The target is a GAF domain-containing protein from Actinoplanes.

Target sequence: MIFTRYPELHDPSRLRDLARVGLDRETPRAYLTELVEQVAVAMDTPFAVITGLLTDAQVFLAGYGPIPAWLGEAGGTPIEWAFCTPMLRNRAARYVNDFTADPEFRDNPLVTIEGVRSYIGAPLISGRGGVLGSICGLDLRPREFGADQLRVVQELAEEAARRLEADAASSSAD

Starting minibinder: SEKEEYKEILEEIIEELEELKKEFPSHAKAIQAFIDFLKEFIKDVNVKESEPLINFYLWLVKKVQ

Folding the sequences together gives this model.
């Protein structure tokens, strides 16, 4: 109950990357707000989120759409609820067309309580190779995502990661 | 029982969050949102999700301080 399915979450090099980029700090980032809207438009989903994977929580770095009030106000979820944790290992964009048919996530409270049914996302990978979190689109209905959407969400994730790196470099110069 | 044990822990967490809300008014909306979720959650405790929520509480406490 205290171990995770993905021990990569606690990899010291990944945690150093999180700290270097500043994702363990509450810092507004207007460029992520712009990118999260682009994800929702490009994926044609009512919700989109950019997340940071800390160790005990996933934090919402930006959000688009009518996010449930308690999640939006809390600014994150338990880390165990994150859909992007397989990316710690697979390091690739992925989708789930219907979470209720997915044995890994069908019992996840975002599915069972909040009604999330489908997902498409890509990892935010730092310039040093650490998986920091994800950029994703979410829907309350099943979807038929495919290769074209995977390509686009991957491109948006790469842009978000570039912006995070540029921001970090600018902050360390101060 | 394990359900009853987690319910008692989560009830204590709700009390601690009520006090934290008073101490850190700038975070009161975020803290209240979690209180509201926990009050609904403890009506039928899900044992599997109780430890994740306890760990999330610990994260939230560090965040607001």
């Amino acid at each position: 109950m205290i171990f995770t399915r993905y021990p990569e979450l606690h990899d010291p090099s990944r945690l150093r990357d999180l700290a270097r980029v500043g994702l363990d700090r509450e810092t507004p980032r207007a460029y992520l707000t712009e990118l999260v809207e682009q994800v929702a438009v490009a994926m044609d989903t009512p919700f989109a989120v950019i997340t940071g994977l800390l160790t005990d929580a996933q934090v919402f770095l930006a959000g688009y759409g009518p996010i449930p009030a308690w999640l939006g106000e809390a600014g994150g979820t338990p880390i165990e609820w994150a859909f992007c944790t397989p990316m710690l290992r697979n390091r690739a964009a992925r989708y789930v067309n219907d979470f209720t048919a997915d044995p890994e996530f069908r019992d996840n409270p975002l599915v069972t309580i909040e009604g999330v049914r489908s997902y498409i996302g890509a990892p935010l990978i730092s310039g040093r190779g650490g998986v920091l979190g994800s950029i994703c689109g979410l829907d309350l209905r099943p979807r038929e995502f495919g290769a074209d959407q995977l390509r686009v969400v991957q491109e948006l994730a790469e842009e978000a990661a570039r912006r995070l790196e540029a921001d970090a470099a600018s902050s360390s110069a101060d | 029982s394990e359900k009853e044990e987690y319910k008692e822990i989560l009830e204590e967490i709700i009390e601690e969050l009520e006090e934290l809300k008073k101490e850190f008014p700038s975070h009161a909306k975020a803290i209240q949102a979690f209180i509201d979720f926990l009050k609904e959650f403890i009506k039928d405790v899900n044992v599997k999700e109780s430890e994740p929520l306890i760990n999330f509480y610990l994260w939230l406490v560090k965040k607001v301080q």

Every structure and every change in binding described here is predicted, not measured.

The first round puts tryptophan in place of both Glu49 and Phe56 on the binder's third helix. The design ranks better and becomes the template for further substitutions. Glu49 hydrogen-bonded to target Trp81 and touched Pro109; Trp49 lies against both, adds Glu80, Asp107 and Asn108, and bonds to the Asp107 backbone. Trp56 trades target Ala57 for Trp70 and bonds to the Thr77 backbone. Either larger ring could account for the gain.

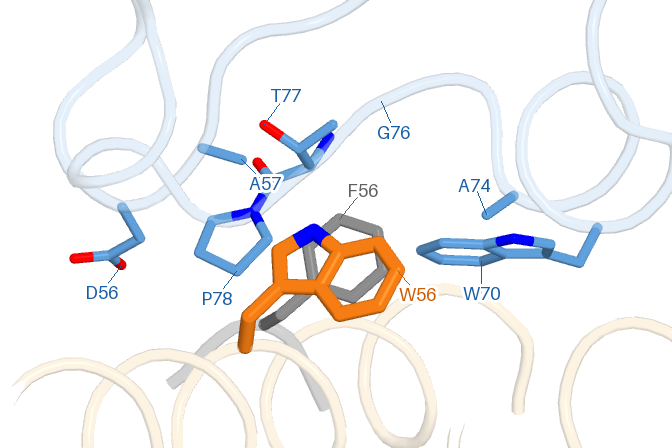
Tryptophan in place of Phe56 near target Trp70 and Thr77, with the old side chain gray, the new one orange and target residues blue. Each close-up shows one of several predicted models, with close polar atoms joined by dashes; the text goes by what most predictions agree on, which may be fewer bonds.

Phenylalanine in place of Trp56, on its own, makes the modelled interaction much weaker. No reliable pose emerges, suggesting that this template depends on the broader ring or its hydrogen bond to target Thr77, which phenylalanine cannot make.

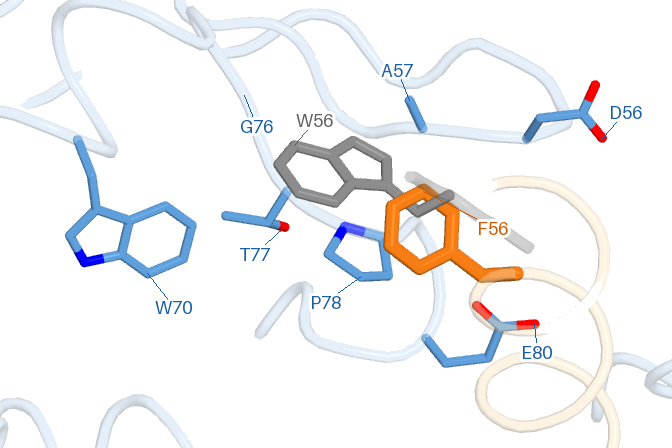
Phenylalanine in place of Trp56, overlaid on the template's pose near target Trp70 and Thr77.

On the second helix, alanine in place of Phe37 and valine in place of Glu40 rank far worse. Phe37 reached target Trp70, Trp81, Pro109, Ile113 and Glu114, whereas alanine keeps only Trp70. Valine merely grazes target Ile113, where Glu40 rested. Together, the shorter side chains probably leave a nonpolar patch underfilled.

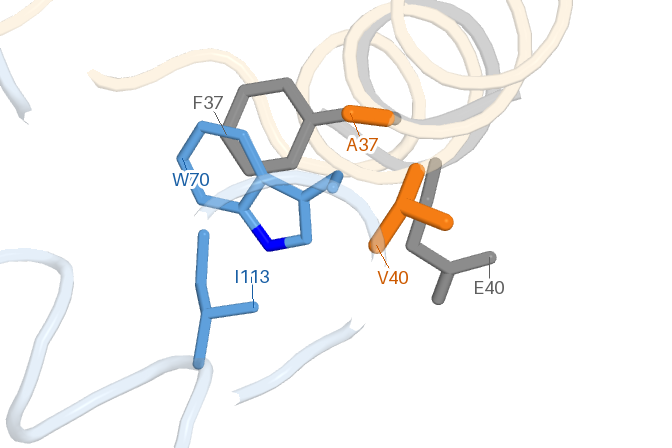
Alanine and valine in place of Phe37 and Glu40 near target Trp70 and Ile113, in the new pose.

Glutamate in place of Lys22, on the first helix, is predicted to be tolerated, with essentially no change. Neither side chain holds a target contact, and the template stays as it is.

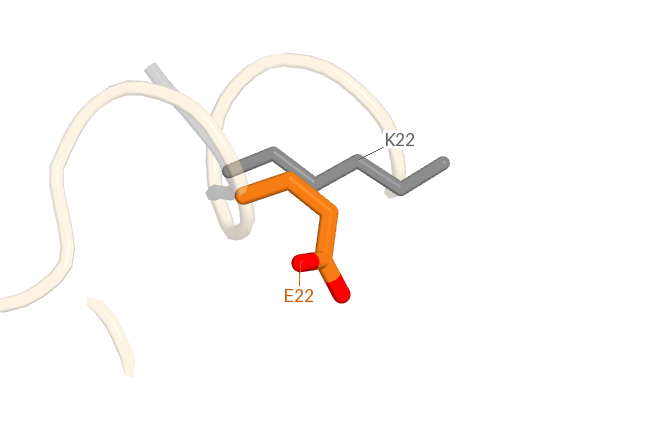
Glutamate in place of Lys22, with no target residue nearby.

With asparagine in place of Trp49 and tryptophan in place of Leu53, the design comes out far behind in the prediction. It has no dependable pose. Losing the ring beside target Pro109 or crowding target Trp81, which Leu53 touched, could be responsible.

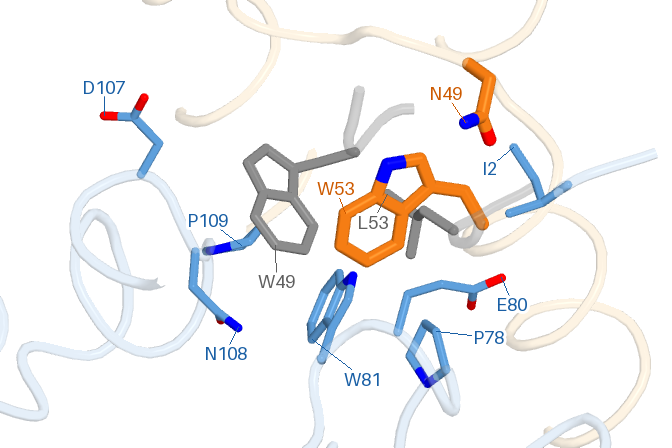
Asparagine and tryptophan in place of Trp49 and Leu53, overlaid on the template's pose near target Trp81 and Pro109.

Lysine in place of Phe41, with tyrosine in place of Glu51, is much less likely to bind, by the model. Again the pose is uncertain. Phe41 covered target Pro109 and Ile113, nonpolar partners ill-suited to a charge. Glu51 had no lasting contact, but its substitution may also contribute.

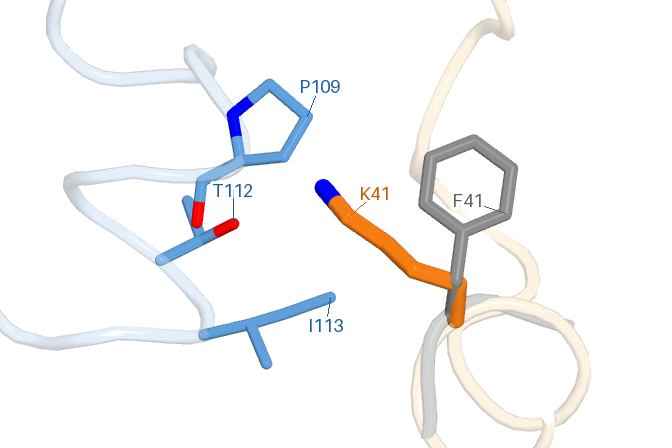
Lysine in place of Phe41, overlaid on the template's pose near target Pro109 and Ile113.

Glutamine in place of Glu51 ranks far worse. The substitution removes a negative charge, yet neither residue steadily touches the target. Binder Trp59 loses target Asp56, but the contacts offer no clear explanation for so large a drop.

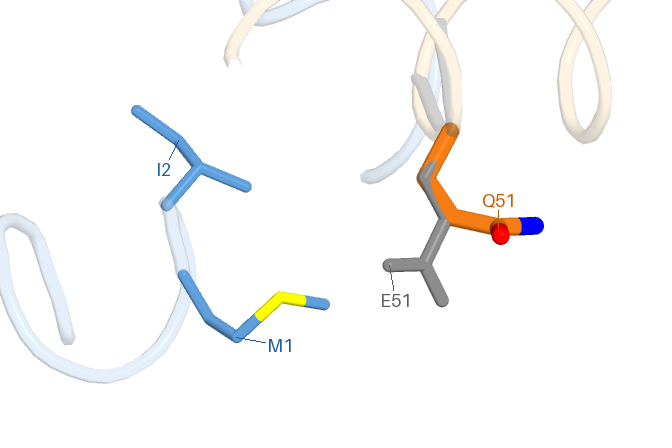
Glutamine in place of Glu51 near target Met1 and Ile2.

Methionine in place of Glu40 leaves the prediction about level and is not kept. Both rest on target Ile113, so charge seems dispensable here. Binder Trp59 again loses target Asp56, which argues against that loss explaining the previous round.

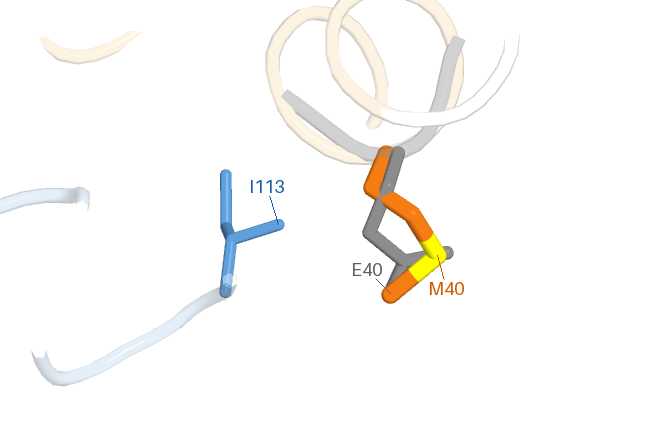
Methionine in place of Glu40 beside target Ile113.

With threonine in place of Trp49, the modelled interaction gets much stronger, and this design becomes the template. The binder shifts, taking position 49 from the target's Trp81 and Asp107 region to Thr112 and Ile113. Binder Ala33 gains target Ala69 and Glu73, and binder Pro52 gains target Pro109, while binder His27 and Phe37 release target Glu73 and Trp81, respectively. The small, branched side chain may permit a better overall fit, despite touching less itself.

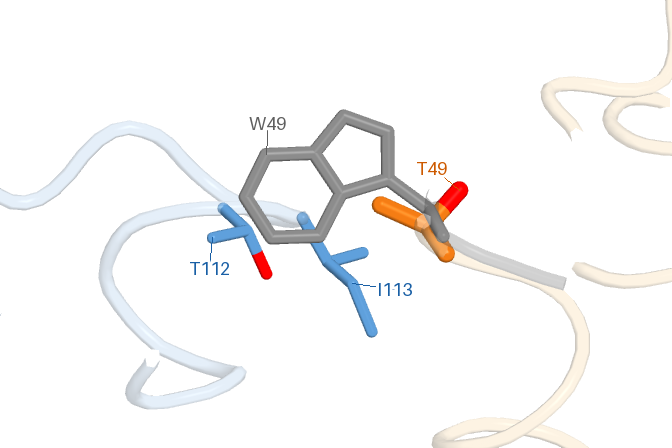
Threonine in place of Trp49 near target Thr112 and Ile113, in the new pose.

Tyrosine in place of Pro52 and phenylalanine in place of Trp56 are together predicted to be very damaging. The binder docks differently: Tyr52 hydrogen-bonds to target Glu26 instead of touching Pro109, and position 56 loses target Trp70, Leu71 and Ala74. Tyrosine may be too large for the proline's space, though its effect is not isolated.

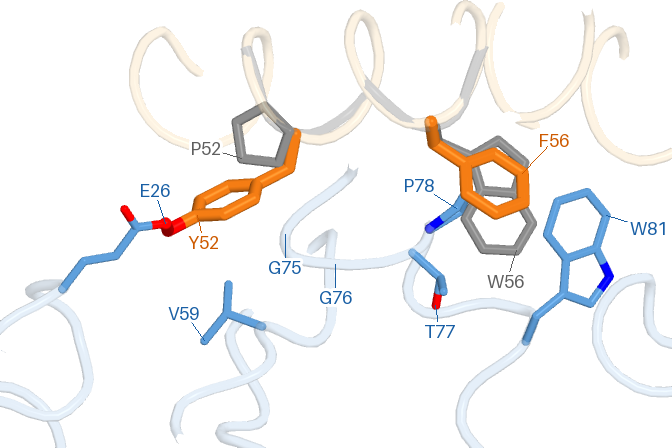
Tyrosine and phenylalanine in place of Pro52 and Trp56 near target Glu26 and Trp81, in the new pose.

Methionine in place of Lys29 and tyrosine in place of Ala33 come out far behind. No trustworthy pose is found. Lys29 lay against target Glu73, and Ala33 against target Ala69, Trp70 and Glu73, where an aromatic ring plausibly lacks room.

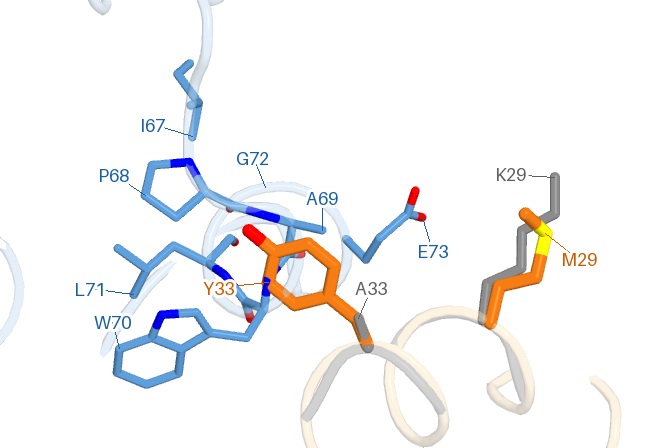
Methionine and tyrosine in place of Lys29 and Ala33, overlaid on the template's pose near target Ala69, Trp70 and Glu73.

The next round puts arginine in place of Phe37 and asparagine in place of Lys63, and ranks far worse. Arginine keeps target Trp70, swaps packing against Ile113 for a backbone hydrogen bond, and forms a salt bridge with Glu114. Asparagine loses the lysine's glancing contacts with target Glu26 and Ala74. The new polar bonds apparently cannot repay what is lost.

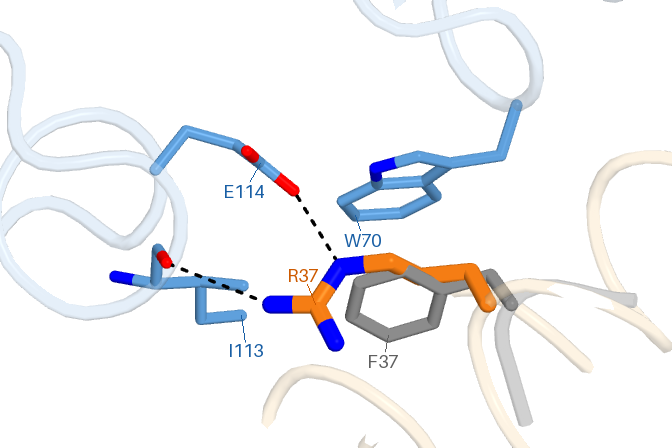
Arginine in place of Phe37 near target Trp70, Ile113 and Glu114.

Phenylalanine in place of Trp56, with glutamate in place of Leu58, is predicted to be advantageous, and both enter the template. Phe56 keeps target Trp70, Leu71, Pro78 and Trp81 while giving up Ala74 and Thr77. Position 58 has no steady contact before or after, and the credit cannot be divided. Unlike in the second round, Trp56 has no hydrogen bond to lose in this pose, which may explain why phenylalanine now serves.

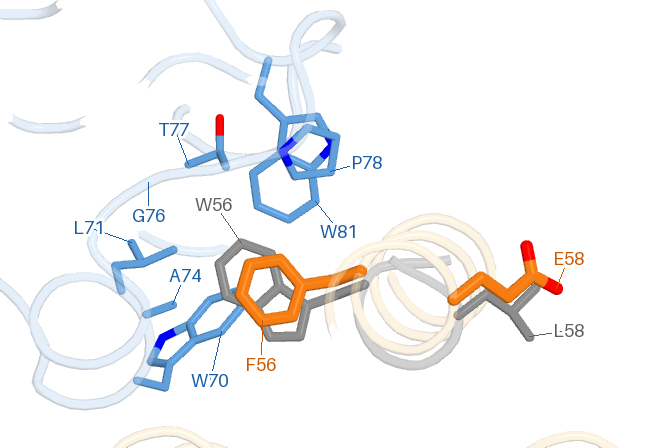
Phenylalanine and glutamate in place of Trp56 and Leu58, with target Trp70, Leu71, Pro78 and Trp81.

Histidine in place of Thr49 and tyrosine in place of Trp59 greatly weaken the modelled interaction. The binder shifts, and His49 touches target Pro109 instead of Thr112 and Ile113. Trp59 spread over target Ala57, Ala74 and Gly76 through Pro78, whereas tyrosine offers only a hydrogen bond to the Ala74 backbone. The contacts gained alongside Thr49 disappear, suggesting a slide toward the earlier pose.

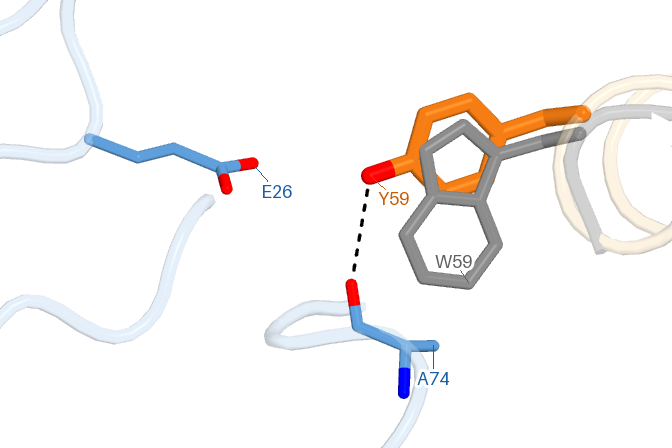
Tyrosine in place of Trp59 near target Glu26 and Ala74, in the new pose.

A design with methionine in place of Ala30 and valine in place of Phe56 is far less likely to bind, by the model. Methionine keeps target Glu73 and adds Ala74, but valine loses target Leu71 and Pro78. It is probably too short to fill the ring's space.

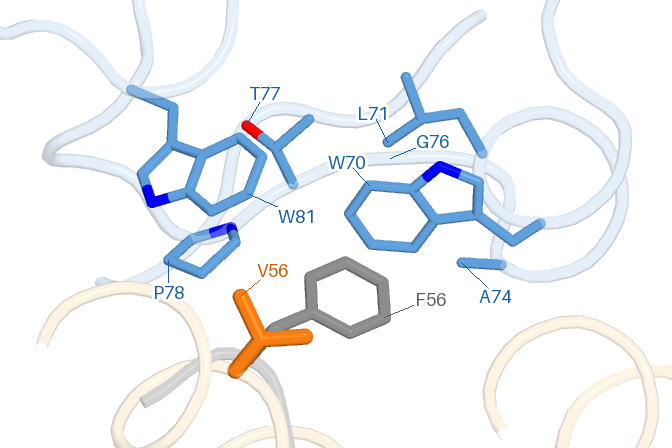
Valine in place of Phe56 near target Trp70, Leu71, Pro78 and Trp81.

Tyrosine in place of Phe34 and tryptophan in place of Leu53 rank much worse. Both keep target Trp70, and Trp53 adds target Trp81, but binder Thr49 loses target Thr112 and binder Phe56 loses target Leu71. The added bulk may pry these neighbours away.

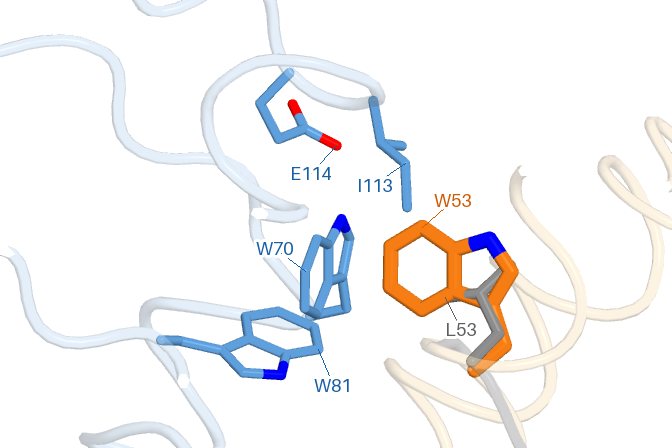
Tryptophan in place of Leu53 near target Trp70, Trp81 and Ile113.

With alanine in place of Thr49 and lysine in place of Glu58, the design falls far behind in the prediction. The pose shifts, and Ala49 meets target Phe3 and Pro109 instead of Thr112 and Ile113. Small size alone may therefore be insufficient, although the charge reversal at position 58, still without a steady contact, could also matter.

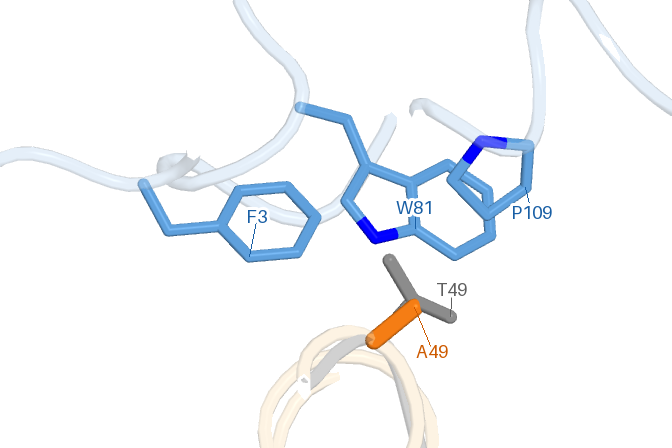
Alanine in place of Thr49 near target Phe3 and Pro109, in the new pose.

Histidine in place of Lys29 and phenylalanine in place of Ala33 are predicted to be strongly damaging. Both positions leave the target helix carrying Glu73 as the binder adopts another pose. His29 bonds to the backbone of target Asp107, and Phe33 meets target Glu80, Trp81 and Pro109. As with tyrosine, a ring at position 33 seems not to fit the template's arrangement.

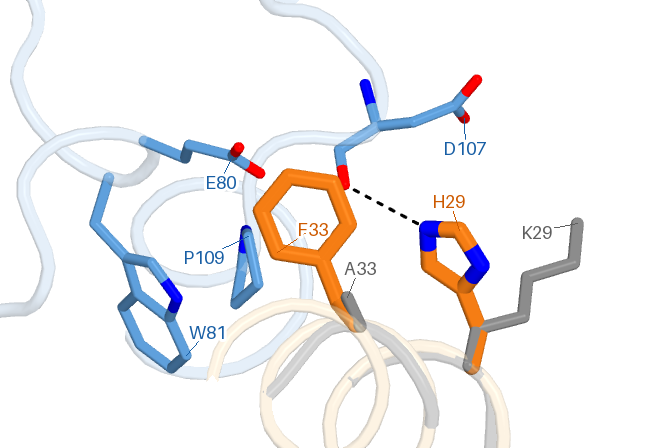
Histidine and phenylalanine in place of Lys29 and Ala33 near target Trp81 and Asp107, in the new pose.

The best design comes from the thirteenth round and ranks far better than the start. It carries threonine in place of Glu49 and glutamate in place of Leu58, with position 56 back at phenylalanine.

Final minibinder: SEKEEYKEILEEIIEELEELKKEFPSHAKAIQAFIDFLKEFIKDVNVKTSEPLINFYEWLVKKVQ

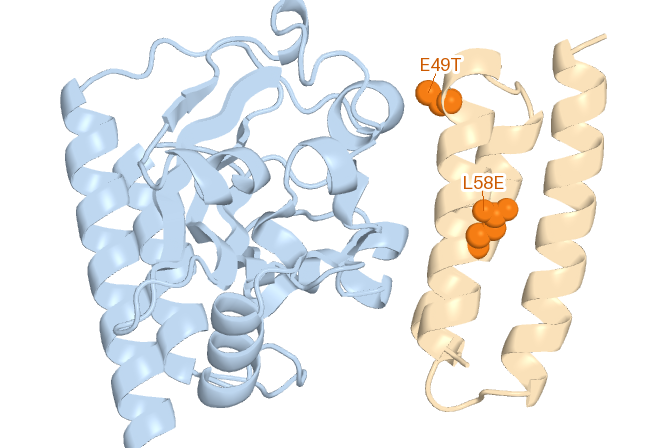
The final complex, with the target pale blue, the binder pale orange and side chains that differ from the start as orange spheres.

The predictions favor a binder whose second and third helices cover the largely nonpolar surface around target Trp70. Binder Phe34, Phe37, Leu53 and Phe56 surround that residue, with Phe37 and Leu53 also reaching target Ile113. Binder Trp59 supplies a broad ring over target Ala74 and Gly76 through Pro78, and binder Lys63 forms a salt bridge with target Glu26. Between these larger groups, compact residues are preferred: threonine at 49 against target Thr112 and Ile113, alanine at 33 and proline at 52. Glutamate at 51 is worth keeping, for reasons the contacts do not reveal.

The predictions disfavor added bulk at binder positions 33, 52 and 53, small or charged replacements for the rings at 37, 41 and 56, and a smaller ring at 59. Most of these cautions rest on paired substitutions, so they are less certain than the preference for threonine over tryptophan at 49, which a single substitution establishes.